# Editing a minibinder against a Youngiibacter HTH domain-containing protein

The starting design is a 68-residue minibinder with one helix and three strands, set against a DNA binding HTH domain-containing protein from Youngiibacter. Its structures and binding outcomes are all predictions, with no measurements behind them.

Target sequence: MDAANRTGFGINNSDTYHGLRESELENLLEEVDPEGFIPMKCNATFIVSEDLRITHEEKKDIVRLPIIRDTRVNQKLSENTLLGCISKEARDRKKPITRRLNSGAIACAVPVFSAGYMKGIVVFFYTELNEDELVERIGEIADTTLNDAYLKSQGFDKTTLHSRDALAKDAPITLEEYEKFAIINAGEALKWNISKMARTLGIGRNTLYYKMKKYEIG

Starting design: MKKKYIFLAVKVDKNGNESIVLTKKVPGDIIGSDDDFFKDFLNFLNIFSLFSLLFKDDDEYIVKPFEI

The binder's helix lays Phe41, Leu45, Phe48 and Ser49 along a largely hydrophobic surface that includes the target's Val110, Val112 and Phe124. Binder Asn46 and Ser49 hydrogen-bond to target Tyr126. The binder's third strand makes backbone hydrogen bonds with target Lys94 and Asp15. Each mutant is built on the running best, initially this design, and compared with it.

## 1. Val10Ser + Leu42Val + Pro65Gln

The Val10Ser + Leu42Val + Pro65Gln mutant is predicted to be a much weaker binder than the running best. Beforehand, these residues only graze the target: strand Val10 at Tyr17, helical Leu42 at Val122 and Phe124, and strand Pro65 at Ser14 and Asp15. The mutant has no reliable placement, and such light contacts do not explain why.

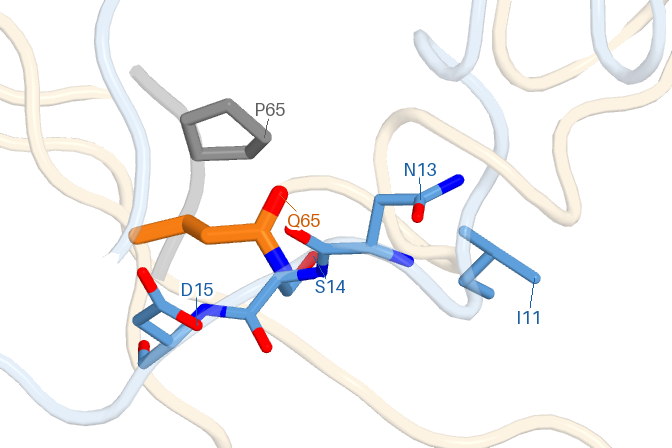
Binder Pro65Gln overlaid on the earlier pose near target Ile11, Asn13, Ser14 and Asp15, with the old side chain gray, the new one orange and target residues blue. Throughout, dashed lines are the polar contacts of just the one model drawn; only those that persist from model to model count as bonds in the text.

## 2. Leu53Ile

For Leu53Ile, predicted binding to the target is higher. On the binder's helix, leucine rests against target Thr98; isoleucine keeps that contact and also reaches Leu134. Its different branching probably fits this hydrophobic patch better, although contacts with target Leu146 are lost elsewhere. The edit is carried forward.

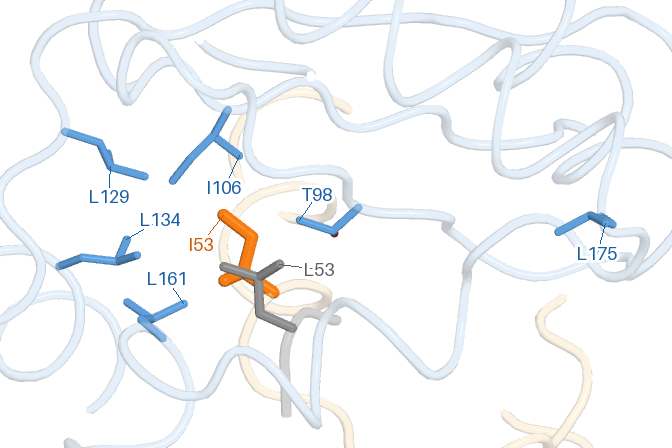
Binder Leu53Ile beside target Thr98, Ile106, Leu129 and Leu134.

## 3. Asn46Asp

Carrying Asn46Asp, the binder is severely impaired in predicted binding relative to the running best. Helical Asn46 lies against target Phe124 and hydrogen-bonds to Tyr126 and the Met40 backbone. With aspartate, no dependable pose emerges. The shape is similar, so the likely cause is trading a neutral hydrogen-bond donor for a negative charge in a sheltered site.

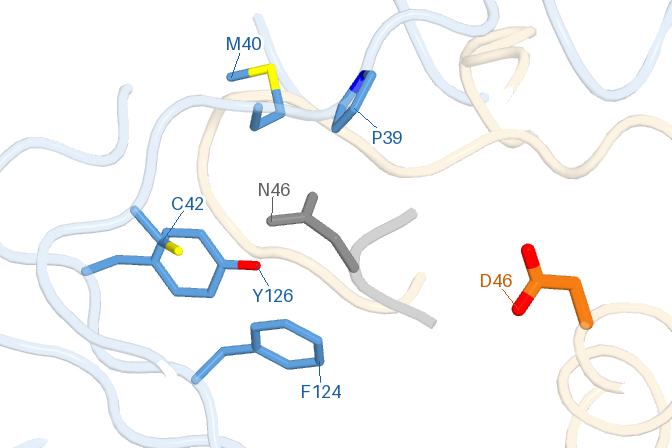
Binder Asn46Asp overlaid on the earlier pose near target Met40, Phe124 and Tyr126.

## 4. Leu22Met + Pro65Lys

The Leu22Met + Pro65Lys mutant is expected to bind far more weakly than the running best. In the binder's strands, Leu22 packs against target Phe37, while Pro65 touches Ser14 and pairs with the Asp15 backbone. Afterward the binder shifts, methionine finds no lasting partner and lysine merely brushes target Ser114. Either edit could be responsible.

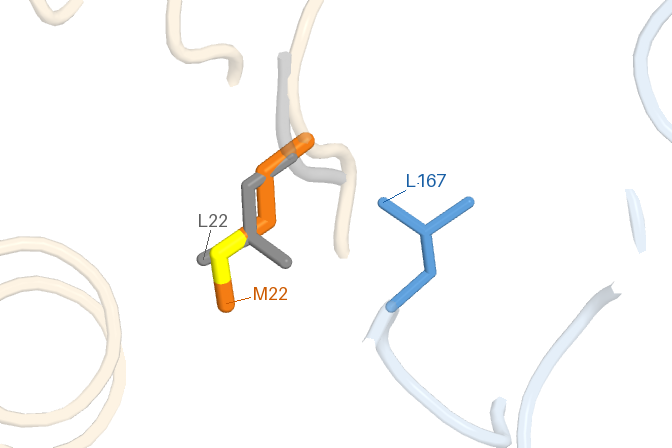
Binder Leu22Met near target Leu167, with the old binder overlaid on the new pose.

## 5. Asn46Asp + Phe66Tyr

For Asn46Asp + Phe66Tyr, computed binding is much lower. Here binder Asp46 still hydrogen-bonds to target Tyr126, but the bond to the Met40 backbone disappears, consistent with the missing amide donor. On the third strand, Tyr66 gives up phenylalanine's contacts with target Asp15, Thr16 and Tyr17. Asn46Asp is already costly alone, so tyrosine's share is unclear.

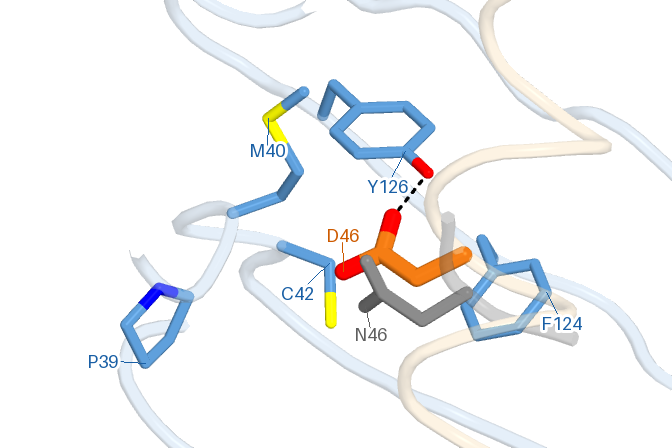
Binder Asn46Asp among target Pro39, Met40, Cys42, Phe124 and Tyr126.

## 6. Gly32Lys + Lys64Gln

Carrying Gly32Lys + Lys64Gln, the binder improves on the running best in predicted binding. Loop position 32 has no persistent target contact either way. On the third strand, Lys64 simply rests against target Asp15, whereas glutamine hydrogen-bonds to it and packs against Phe113. A neutral amide may suit this mixed polar and aromatic spot, though neither edit is isolated. Both are carried forward.

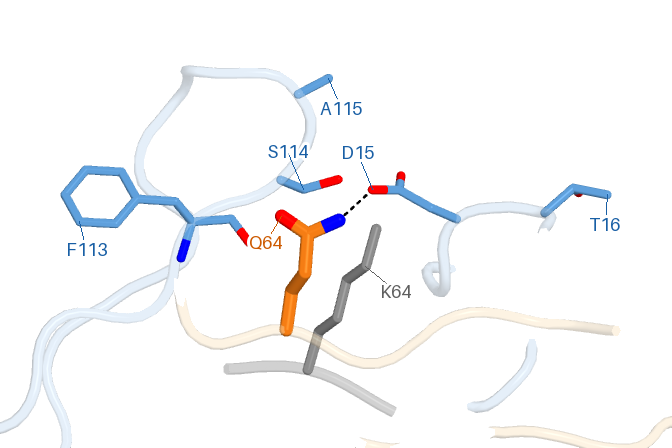
Binder Lys64Gln beside target Asp15, Thr16 and Phe113.

## 7. Phe37Gln + Phe51Leu + Lys56Phe

The Phe37Gln + Phe51Leu + Lys56Phe mutant is modelled as a far weaker binder than the running best. On the helix, binder Phe37 covers target Phe9, Gly10 and Ile11, while glutamine only skims Ile11. Leu51 keeps target Ile138 and Leu146 but loses Ile141. In the loop, Phe56 gains just a faint touch on target Pro96. Reduced aromatic packing is a plausible cause.

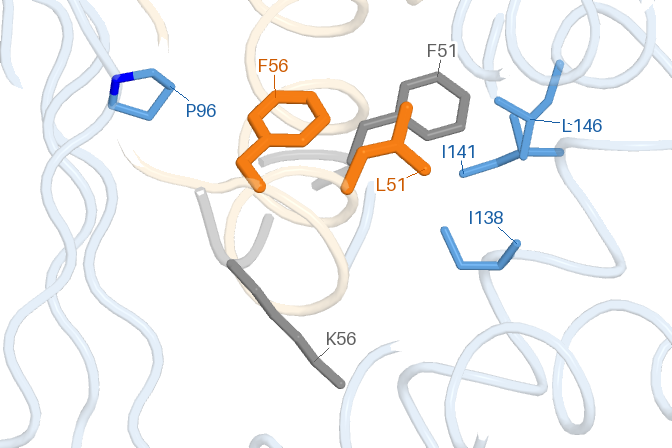
Binder Phe51Leu and Lys56Phe with target Pro96, Ile138, Ile141 and Leu146.

## 8. Leu45Val + Ser49Ala + Phe66Leu

For Leu45Val + Ser49Ala + Phe66Leu, predicted binding is higher. Helical Val45 keeps target Val112, Val122 and Phe124 and adds Val110. Ala49 gives up serine's hydrogen bond to target Tyr126 but stays on Phe124 and gains Cys108. Strand residue Leu66 holds target Tyr17 and exchanges Asp15 for Thr16. Smaller nonpolar groups may seat the helix more snugly, but the credit belongs to the set, which is carried forward.

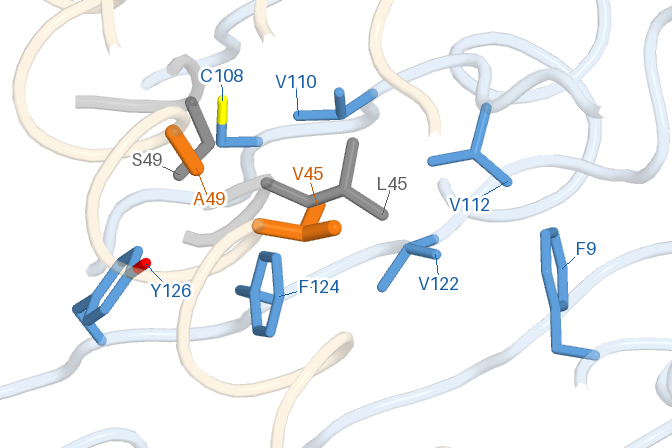
Binder Leu45Val and Ser49Ala against target Cys108, Val110, Val112, Val122, Phe124 and Tyr126.

## 9. Val10Trp + Leu22Phe

Carrying Val10Trp + Leu22Phe, the binder is impaired in computed binding relative to the running best. Strand position 10 moves from target Tyr17 to His18, and position 22 loses its slight touch on target Leu146. The binder shifts, perhaps to accommodate the bulkier rings.

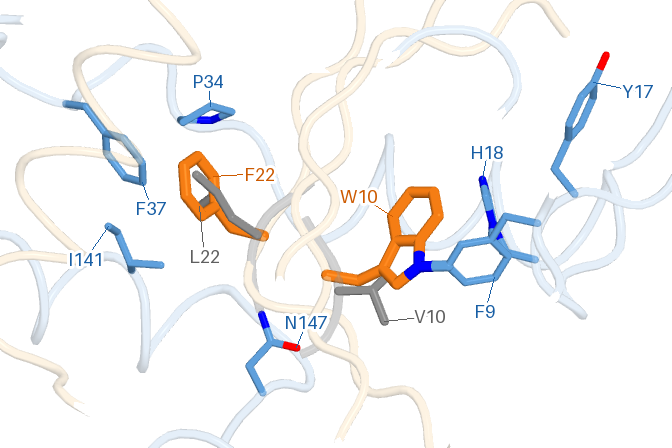
Binder Val10Trp and Leu22Phe with target Tyr17, His18, Phe37 and Ile141.

## 10. Phe41Leu

The Phe41Leu mutant is predicted to bind about as well as the running best, which stays in place. On the helix, leucine keeps target Phe9 but loses Val112. The binder shifts and its strands pick up contacts with target Asn27, Leu29 and Phe37, which may compensate. An aromatic ring seems optional here.

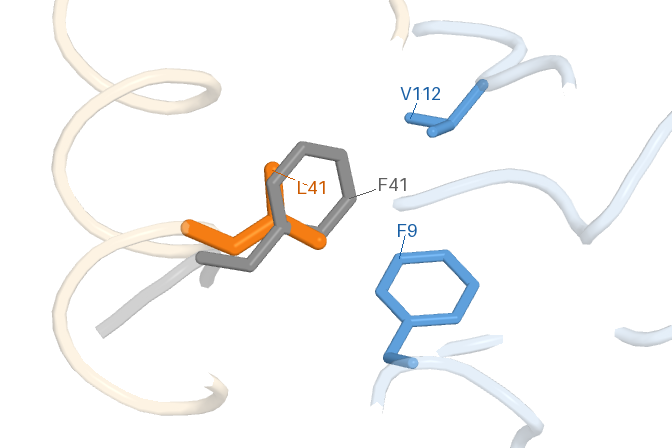
Binder Phe41Leu beside target Phe9 and Val112.

## 11. Leu22Ile + Lys25Gln + Glu60Asp

For Leu22Ile + Lys25Gln + Glu60Asp, modelled binding is sharply lower. Among these strand residues, Ile22 meets target Leu146 more fully, Gln25 loses lysine's contact with target Leu29, and Asp60 stays against target Lys94. The pose moves and binder Leu54 leaves target Ile138. These modest changes do not clearly account for so large a drop.

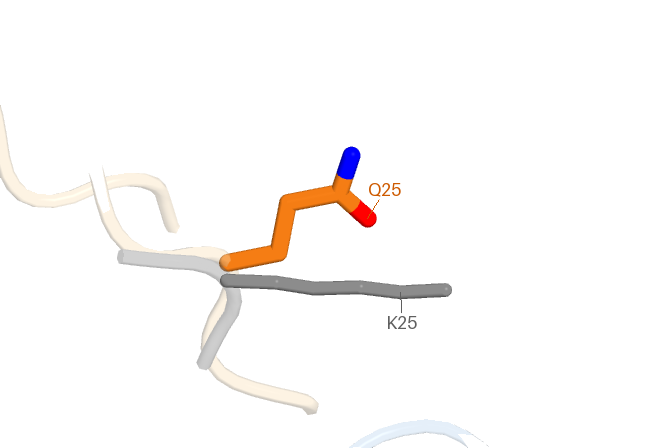
Binder Lys25Gln, with the old binder overlaid on the new pose and no target residue close enough to draw.

## 12. Glu60Asp + Tyr61Gln

Carrying Glu60Asp + Tyr61Gln, the binder is greatly impaired in predicted binding. On the third strand, Asp60 retains target Lys94, and Gln61 keeps the Lys94 backbone bond and Pro96 contact but loses Lys95. The binder shifts, parting its Val45 and Val63 from target Val112. Tyrosine's broad ring may brace this strand, but Glu60Asp appears in two poor mutants and could also contribute.

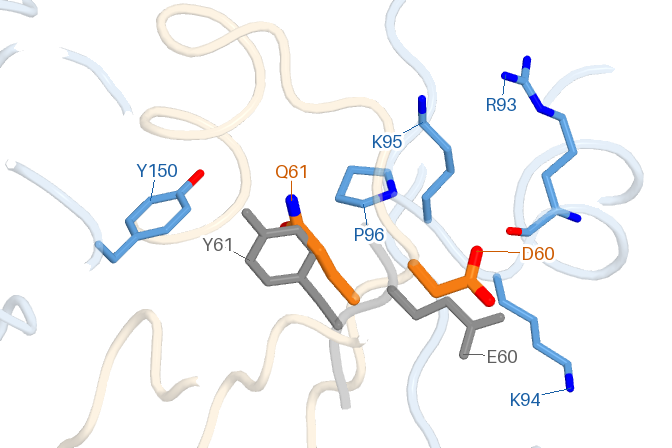
Binder Glu60Asp and Tyr61Gln beside target Arg93, Lys94, Lys95 and Pro96.

## 13. Phe38Gln

The Phe38Gln mutant is essentially no different from the running best in expected binding, and is not kept. Helical Phe38 touches target Ala3, Ala4, Thr7, Ile47 and His56; glutamine retains only Ile47 as the pose shifts. The ring apparently contributes less than its wide reach suggests.

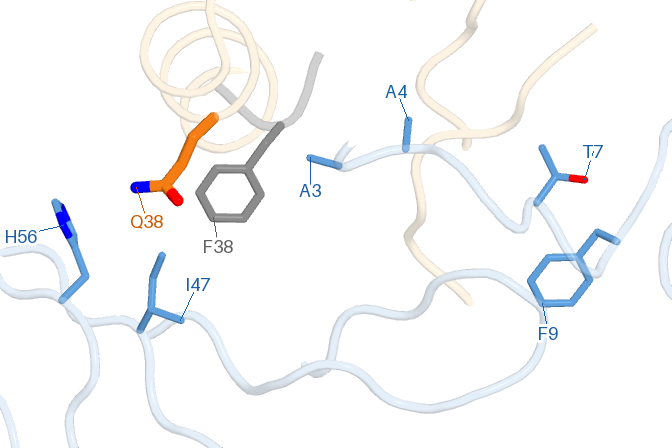
Binder Phe38Gln with target Ala3, Ala4, Thr7, Ile47 and His56.

## 14. Lys32Gly + Val45Leu + Leu66Tyr

For Lys32Gly + Val45Leu + Leu66Tyr, predicted binding is lower. Two edits restore starting residues: loop Gly32 remains out of steady contact, and helical Leu45 loses target Val110. Strand Tyr66 adds target Asp15 to Thr16 and Tyr17, and the binder shifts. The result fits a preference for valine at position 45 without proving it.

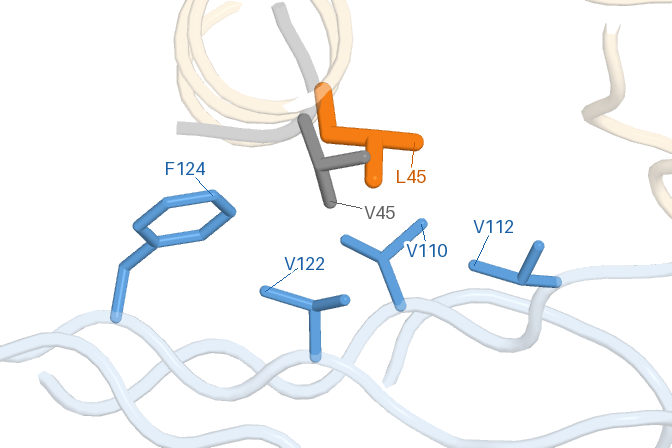
Binder Val45Leu against target Val110, Val112, Val122 and Phe124.

## 15. Lys32Asn + Asp34Lys

Carrying Lys32Asn + Asp34Lys, the binder is roughly unchanged in computed binding, so the running best stands. Loop position 32 still has no regular partner. On the helix, Lys34 abandons aspartate's contact with target Gly10 and hydrogen bond to the Ile11 backbone. The pose shifts, yet those interactions seem dispensable.

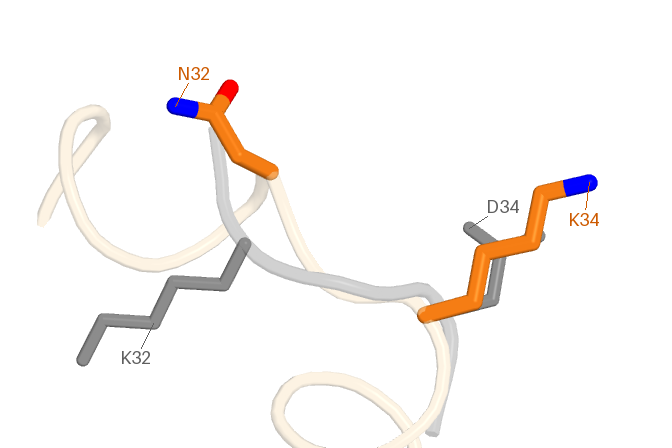
Binder Lys32Asn and Asp34Lys, with the old binder overlaid on the new pose and no target residue close enough to draw.

## 16. Asp59Ser

The Asp59Ser mutant is predicted to be a weaker binder than the running best. Both versions of this loop residue only brush target Lys95, so direct contacts explain little. Aspartate may shape the loop or attract the nearby positive charge; without it, the binder shifts and its Tyr61 loses target Lys95.

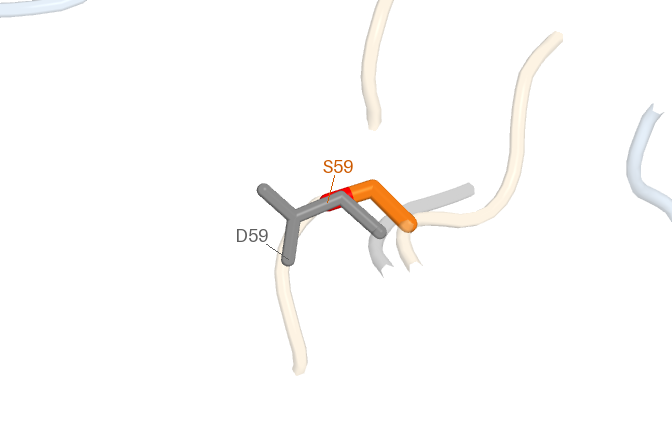
Binder Asp59Ser, with no target residue close enough to draw.

## 17. Val10Ile + Glu60Gln

For Val10Ile + Glu60Gln, modelled binding is about steady, and neither edit is kept. In the strands, Ile10 packs against target Tyr17 as valine does, and Gln60 against target Lys94 as glutamate does. Position 60 appears not to need a negative charge.

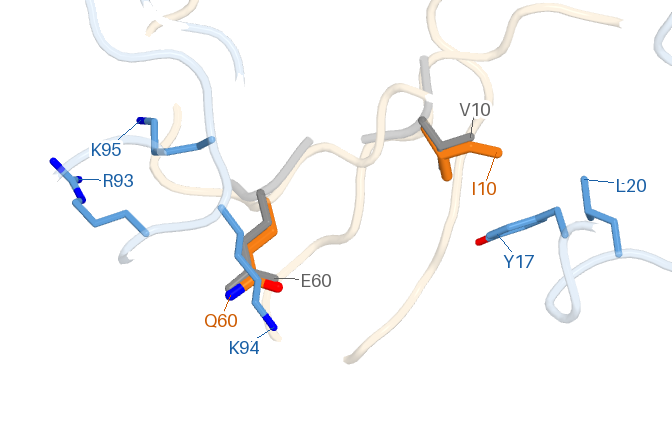
Binder Val10Ile and Glu60Gln with target Tyr17, Leu20, Arg93, Lys94 and Lys95.

## 18. Ser19Tyr

Carrying Ser19Tyr, the binder is about level with the running best in predicted binding, and the edit is dropped. On the second strand, serine grazes target Tyr150 and Gln154, while tyrosine settles on nothing. The binder shifts, and contacts gained near target Glu30 may offset those lost at Ala3 and Ala4.

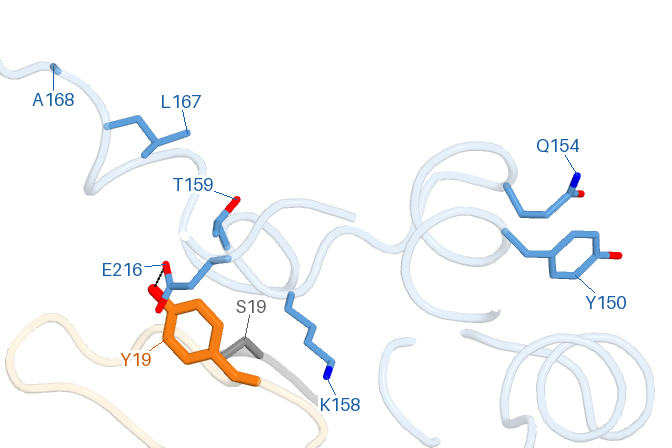
Binder Ser19Tyr with target Tyr150, Gln154 and Lys158.

## What this target wants from a binder

The best design overall is mutant 8, which carries Gly32Lys + Leu45Val + Ser49Ala + Leu53Ile + Lys64Gln + Phe66Leu. It is predicted to bind far better than the start, with a confidently modelled interface.

Final design: MKKKYIFLAVKVDKNGNESIVLTKKVPGDIIKSDDDFFKDFLNFVNIFALFSILFKDDDEYIVQPLEI

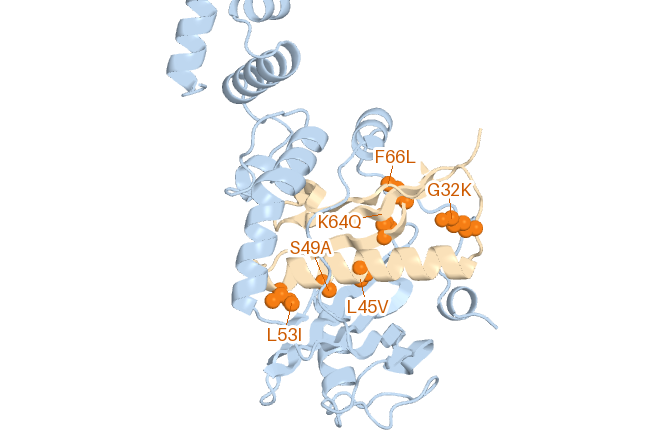
The final complex, with the target pale blue, the binder pale orange and side chains that differ from the start as orange spheres.

The predictions favor a hydrophobic helix face with compact side chains at its center: binder Val45 and Ala49 over target Val110, Cys108 and Phe124, and binder Ile53 against target Leu134. Among them, binder position 46 needs a neutral amide, with asparagine bonding to target Tyr126. The preferences at 46 and 53 rest on single edits, while those at 45 and 49 come from combinations.

Around this core, the predictions favor keeping the binder's aromatic Phe37 on target Ile11, Phe51 on target Ile141 and Tyr61 on target Pro96. They also favor binder Gln64 by target Phe113 and Leu66 by target Tyr17, all on evidence from grouped edits, and Asp59 in the loop, tested alone. Binder positions 19, 34, 38 and 41 tolerate the replacements tried.

The clearest things to avoid are aspartate at binder position 46 and serine at 59. Bulky rings at 10 and 22, aspartate at 60 and replacing Pro65 also accompany weaker predicted binding, though only in combination with other edits.